How does a protein grip a surface where greasy side chains lie among charged ones, beside an exposed stretch of backbone? That was the problem posed by this site, a helix and a neighbouring strand on an Smr domain-containing protein from the Terrabacteria group. The binder was a nanobody.

The target sequence: MYRVDLHLKGETTESALYHLKQAIALSRKQHEKVLCAIVGYGSRGGTHKIQTAVLQELAVLKEKKQVKDYIIGSDMDLFSPRYQQLKGKEWIPEEVKRAKNPGEVIIIL

The starting nanobody: DVQLQASGGGSVQAGGSLRLSCVASQNIRDFEYMGWYRQVPGSQRERVALIGNVVPLIAGSVEGRFTISRDNAKNSIYLQMNNLKPEDSAVYYCRAQLDGSYWGQGTQVTVSS

Computed backbone of the complex, before any changes:
């Protein structure tokens, strides 16, 4: 699974969304089934702006069928309703099933 | 037409560091992306890292230990490899994407325990 860091020092939401789209396009060209986006969690300034913007954009991309689905890492849990919904619709790679980091978003391509 | 020359491989003990270099025969800003792959005998080439115009993608197996970078002035990309492990032993290949994929000859990395 490739990983891309979208909460680099000084990153704006606009720049993070541009980087997200580039990382998705590059990962699809590599025939990757999943991409992990590191959006941060607020430990270094408490900003949820990157996470919020990325999740909003992924919702749009999913509606346009440009990604299949996405899930925040904290929802990668057997008791999570969101994880159970995702598991019922998509084959989930084993490396993704172990991701539980709330600062990460797993993107199904 | 595009030529890539990888260097910087060698032998190192576990926990050590190496820096790989890949020099391109043309301006690397022309490429859609470049990257590093590795291969052990009998296996398919494994992705290690990619770098486009904007952000790098790092394989999860080396995340936190390896860093890819580019220097447009030197027409080069680099792979900084820290905290090396015996399982990192492989031939490392540089790749560039333009109208097709171009590959370097590879450089051997050997990590002894």
């Amino acid at each position: 699974m490739y990983r891309v860091d979208l909460h680099l020092k000084g990153e704006t939401t606009e720049s993070a969304l541009y980087h997200l789209k580039q990382a998705i396009a590059l990962s699809r060209k590599q025939h990757e089934k999943v991409l992990c986006a590191i959006v941060g969690y607020g430990s270094r300034g408490g900003t949820h702006k990157i996470q919020t913007a990325v999740l909003q954009e992924l919702a749009v991309l999913k509606e346009k069928k440009q990604v299949k689905d996405y899930i925040i890492g904290s929802d990668m849990d057997l008791f999570s309703p969101r994880y159970q919904q995702l598991k019922g619709k998509e084959w989930i790679p084993e490396e993704v099933k172990r991701a539980k980091n709330p600062g990460e978003v797993i993107i199904i391509l | 037409d595009v030529q890539l020359q990888a260097s910087g491989g060698g032998s190192v003990q576990a926990g050590g560091s190496l820096r790989l270099s890949c020099v391109a025969s043309q301006n690397i800003r022309d490429f859609e992306y470049m990257g590093w792959y590795r291969q052990v005998p009998g296996s398919q080439r494994e992705r290690v890292a990619l770098i486009g115009n904007v952000v790098p993608l790092i394989a999860g197996s080396v995340e936190g230990r390896f860093t890819i970078s580019r220097d447009n002035a030197k027409n080069s990309i680099y792979l900084q490899m820290n905290n090396l492990k015996p399982e990192d032993s492989a031939v490392y290949y540089c790749r560039a994407q333009l109208d097709g994929s171009y590959w370097g000859q590879g450089t051997q990395v050997t990590v002894s325990s």

Residues are numbered sequentially along each chain, not by an antibody scheme. All structures and effects here came from a structural model, so they are plausible predictions that no experiment has checked. Each mutant was built on the running best and compared with it.

## Mutant 1: Val54Tyr

Val54, in the nanobody's CDR2, only grazed Tyr18, His19 and Gln22 on the target helix. Replacing it with tyrosine was predicted to be neutral. The ring rested against Tyr18, but that contact apparently added little, and the starting design remained the running best.

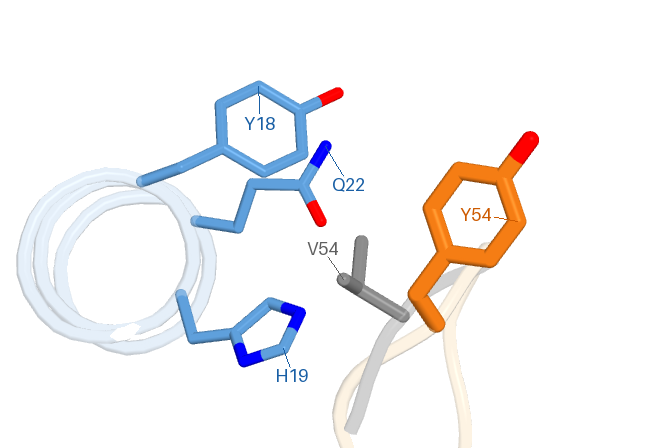
Val54Tyr, with the old side chain in gray, the new one in orange, and target Tyr18, His19 and Gln22 in blue. The close-ups each come from a single predicted structure, whose polar contacts are dashed; the description keeps to bonds found in a majority of the models.

## Mutant 2: Val54Tyr and Ala59Met

The same mutation was paired with Ala59Met, at a CDR2 residue that had lightly brushed target Met1 and Tyr2. Computed binding went up, and both mutations were carried forward. Met59 packed against those two residues, while Tyr54 only skimmed the helix. Since Val54Tyr alone had been neutral, the gain probably came from the flexible, nonpolar methionine or from the combination.

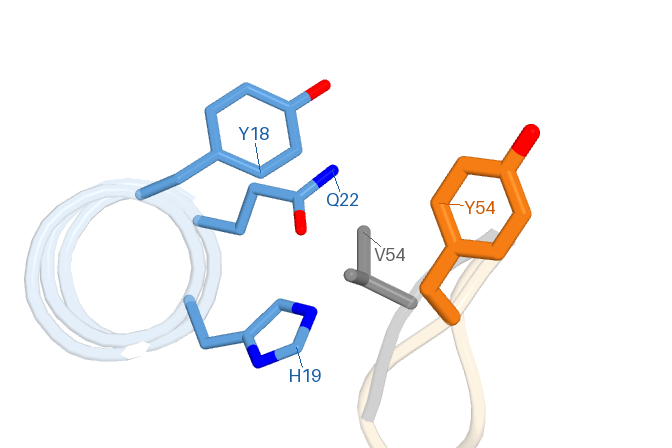
Val54Tyr beside target Tyr18, His19 and Gln22.

## Mutant 3: Gly52Glu

Gly52, also in CDR2, had scant contact with target Leu26. Glutamate here was predicted to impair binding. It formed a salt bridge with target Lys29, but the nanobody's Glu63 lost its bridge to Arg3 and Met59 left Tyr2. Those losses may have outweighed the new contacts.

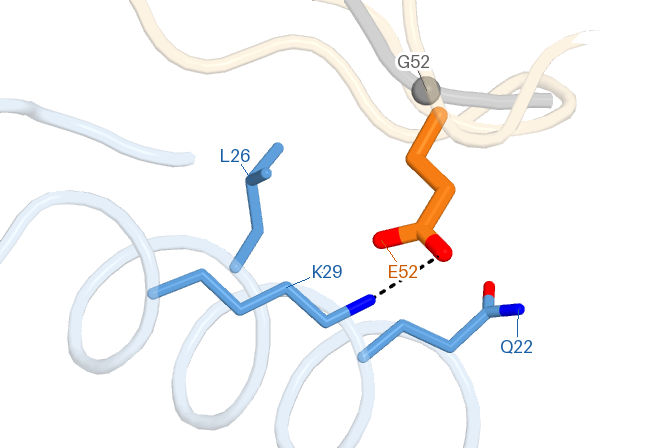
Gly52Glu with target Gln22, Leu26 and Lys29.

## Mutant 4: Gly52Leu

Next, the same glycine near target Leu26 became leucine. Computed binding fell sharply. The model could not place the nanobody reliably, so no contacts explained the drop, though this version of the loop may have had trouble accommodating the side chain.

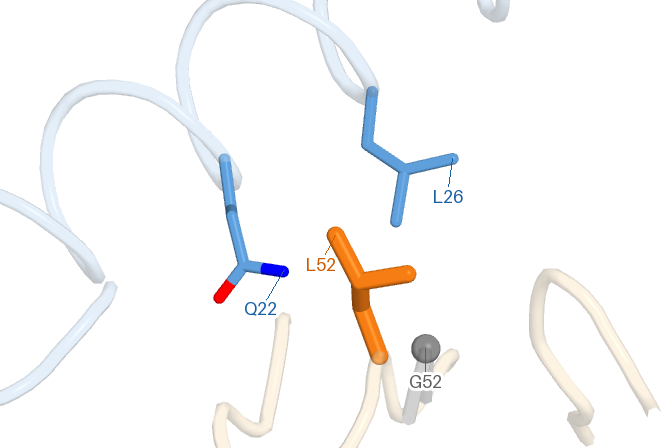
Gly52Leu with target Gln22 and Leu26.

## Mutant 5: Leu57Asn

Leu57 of CDR2 lay against target Tyr2 and Val4 on the strand and Ala23 and Leu26 on the helix. Asparagine was predicted to be strongly deleterious, and the binding mode became uncertain. An amide of similar size needs hydrogen-bond partners, which this hydrophobic patch probably could not supply.

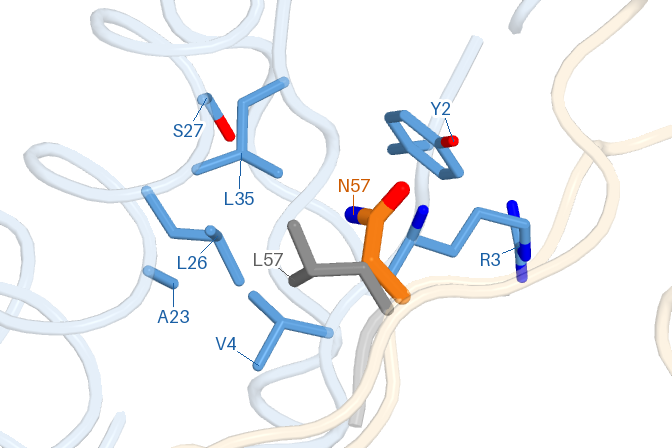
Leu57Asn laid onto the earlier design's pose, among target residues including Tyr2, Val4, Ala23 and Leu26.

## Mutant 6: Pro56Tyr

The adjacent CDR2 residue, Pro56, made only glancing contact with target Arg3 and Val4. With tyrosine there, computed binding went down. No dependable pose emerged, so crowding by the large ring was only a possible explanation.

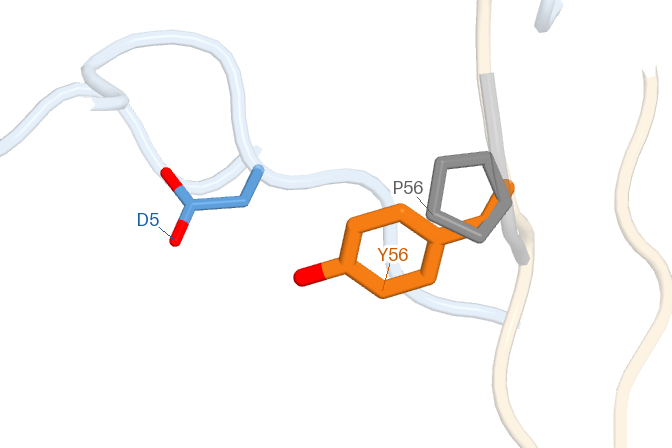
Pro56Tyr near target Asp5.

## Mutant 7: Gly52Lys and Ile58Arg

Two CDR2 residues changed together: Gly52, at the edge of target Leu26, and Ile58, whose backbone hydrogen-bonded to that of target Arg3. The pair was predicted to impair binding severely, and the complex was left poorly defined. Adding positive charges near target Lys29 and Arg3 may have been costly, but neither mutation could be singled out.

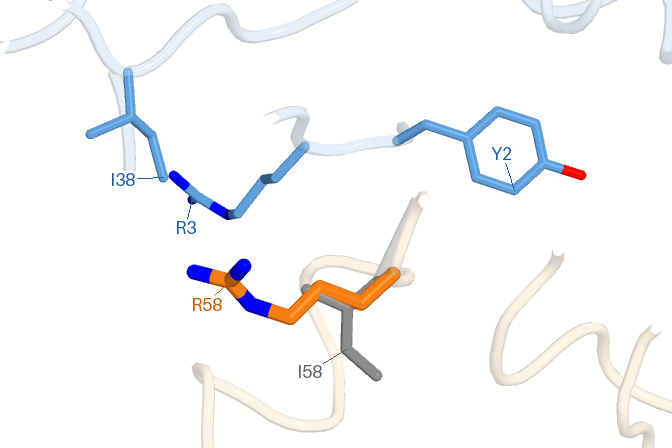
Ile58Arg with target Tyr2, Arg3 and Ile38.

## Mutant 8: Tyr33His

In CDR1, Tyr33 leaned on target Leu26 and Gln30 and hydrogen-bonded to the latter. Histidine sent computed binding steeply down, with no trustworthy arrangement of the two proteins. Its more polar ring was perhaps a poor cover for Leu26.

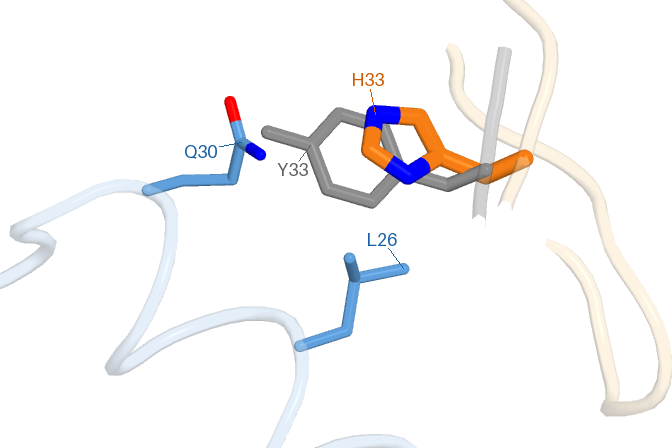
Tyr33His with target Leu26 and Gln30.

## Mutant 9: Pro56Ala

Pro56, still just brushing target Arg3 and Val4, now became alanine. This was predicted to be highly beneficial and gave a new running best. Ala56 had equally little contact, while the nanobody's Val55 traded target Val4 for Gln22. The contacts hardly explained so large a gain. A small residue without proline's backbone constraint may have let the loop settle, without the bulk that tyrosine had brought.

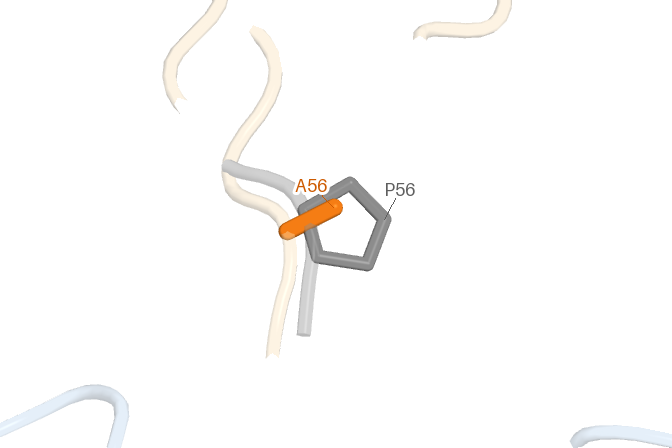
Pro56Ala, with no target residue close enough to be drawn.

## Mutant 10: Tyr33Leu

Tyr33, with its packing on target Leu26 and Gln30 and its hydrogen bond to Gln30, was changed to leucine. Computed binding held steady, and the tyrosine stayed. Leucine kept both packing contacts without the hydrogen bond. Taken with the histidine result on the earlier design, this suggested that nonpolar surface mattered most here.

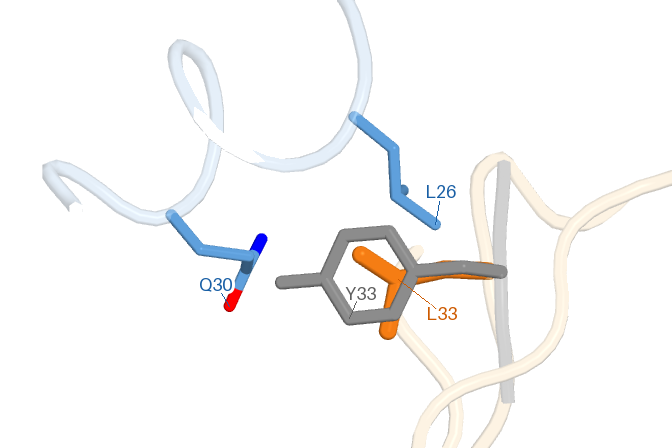
Tyr33Leu with target Leu26 and Gln30.

## Mutant 11: Ile58Arg

Ile58, the backbone partner of target Arg3, was now mutated alone. The predicted effect was deleterious. The backbone hydrogen bond survived, and the new side chain lay against Arg3, where repulsion between the two arginines plausibly outweighed the added contact.

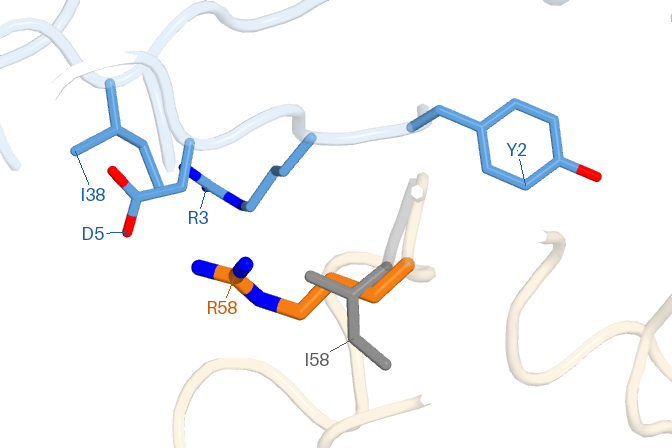
Ile58Arg with target Tyr2, Arg3, Asp5 and Ile38.

## Mutant 12: Leu50Ser

Leu50 of CDR2 sat against target Tyr2 and Gln30. Serine was predicted to improve binding, and this mutant became the running best. Ser50 hydrogen-bonded to Gln30, while the nanobody's Tyr33 gave up that bond and packed against Lys29, and Val55 reached Leu26. The small hydroxyl probably suited the glutamine's amide and left its neighbours room to adjust.

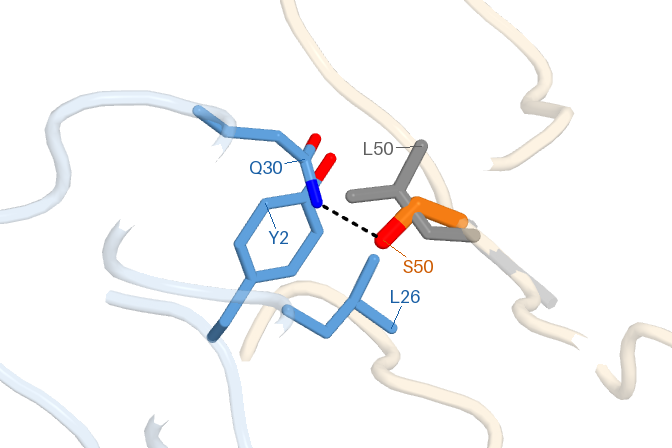
Leu50Ser with target Tyr2, Leu26 and Gln30.

## Mutant 13: Met59Ala

Met59, resting on target Met1 and Tyr2, was returned to alanine. The reversal was predicted to be neutral and was not kept. Ala59 still packed against Tyr2, and the nanobody's framework residue Arg47 gained a hydrogen bond to the Tyr2 backbone, although other contacts were lost. Whatever methionine had contributed earlier, it now seemed dispensable.

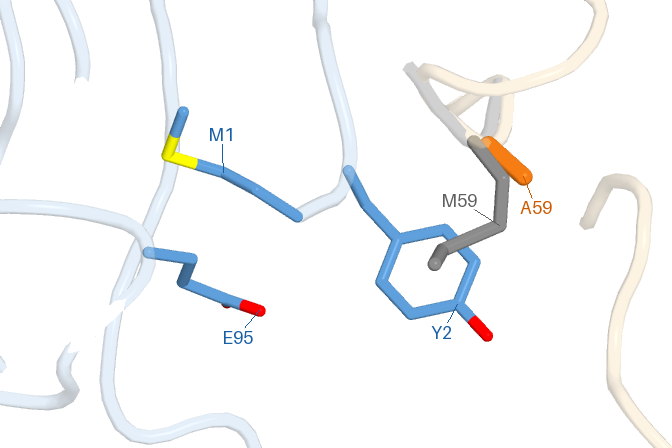
Met59Ala with target Met1, Tyr2 and Glu95.

## Mutant 14: Gly52Met

Gly52, still only fleetingly in touch with target Leu26, became methionine. Computed binding was about the same, so glycine remained. Met52 spread across target Gln22, Leu26 and Lys29, and the nanobody's Glu32 formed a salt bridge with Lys29. However, Tyr54 lost its packing on the helix and Val55 left Leu26, so gains and losses may have cancelled.

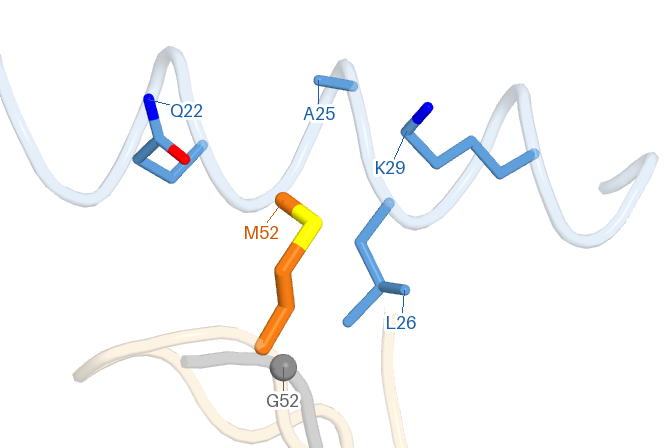
Gly52Met with target Gln22, Ala25, Leu26 and Lys29.

## Mutant 15: Ser50Glu and Met59Leu

Ser50 had been hydrogen-bonding to target Gln30, and Met59 covering Met1 and Tyr2. Changing both was predicted to be strongly deleterious. Glu50 pressed against Tyr2 and Gln30 without the hydrogen bond, and Leu59 kept only a faint touch on Met1 and Tyr2. Partly burying a carboxylate was a plausible cost, though neither mutation was tested alone.

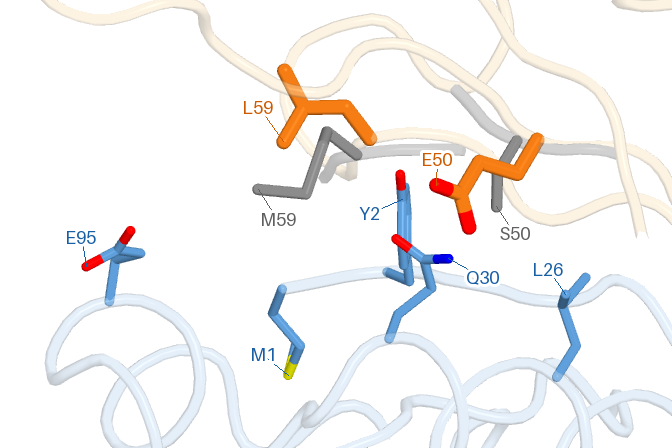
Ser50Glu and Met59Leu with target Met1, Tyr2, Leu26, Gln30 and Glu95.

## Mutant 16: Gly52Asp and Gln97Glu

Gly52 bordered target Leu26, whereas Gln97 in CDR3 had no lasting contact with the target. Together, the two acidic replacements were predicted to be neutral and were not adopted. Asp52 packed against Leu26, and Glu97 remained unengaged. The milder outcomes at position 52 both came after Pro56Ala and Leu50Ser, so the surrounding loop may have mattered as much as the side chain.

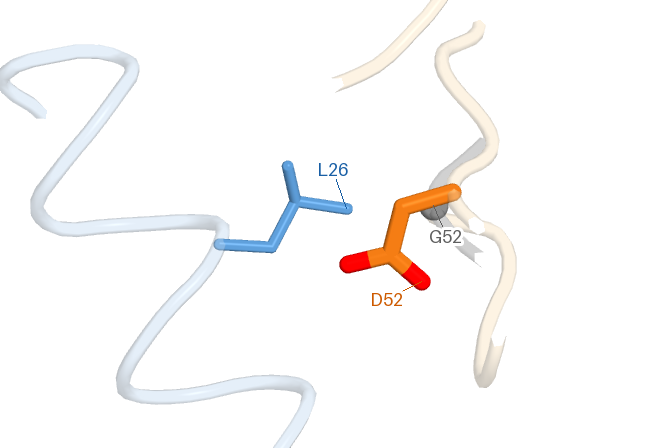
Gly52Asp beside target Leu26.

The best design overall was mutant 12, carrying Leu50Ser, Val54Tyr, Pro56Ala and Ala59Met. Its computed binding was far above that of the start, and its interface was modelled with confidence.

Its sequence: DVQLQASGGGSVQAGGSLRLSCVASQNIRDFEYMGWYRQVPGSQRERVASIGNYVALIMGSVEGRFTISRDNAKNSIYLQMNNLKPEDSAVYYCRAQLDGSYWGQGTQVTVSS

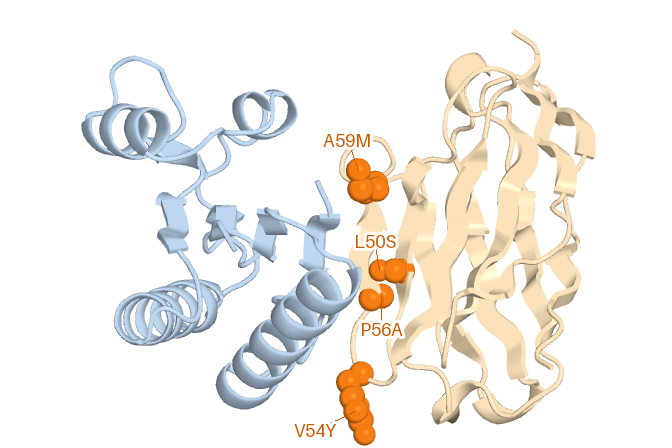
The final complex, with the target in pale blue, the nanobody in pale orange, and side chains that differ from the start as orange spheres.

So what did this target want? The predictions favored a hydrophobic centre, with the nanobody's Leu57 spanning target Tyr2, Val4, Ala23 and Leu26. Val55 and Tyr54 lay along the helix, and tyrosine or leucine at position 33 covered Leu26 and Gln30. Around this centre, the backbones of the nanobody's Ile58 and Gly60 paired with target Arg3 and Met1, while its Glu63 and Arg47 formed salt bridges with target Arg3 and Glu32, respectively.

The predictions also favored small side chains within CDR2: alanine at 56, and serine at 50 to hydrogen-bond with target Gln30. Nothing tried at 52 beat glycine, and position 59 ultimately accepted methionine or alanine. They argued against polar replacements at 57 or 33, a bulky ring at 56, arginine at 58 and, less certainly, glutamate at 50. Extra contacts alone were no guarantee of better computed binding.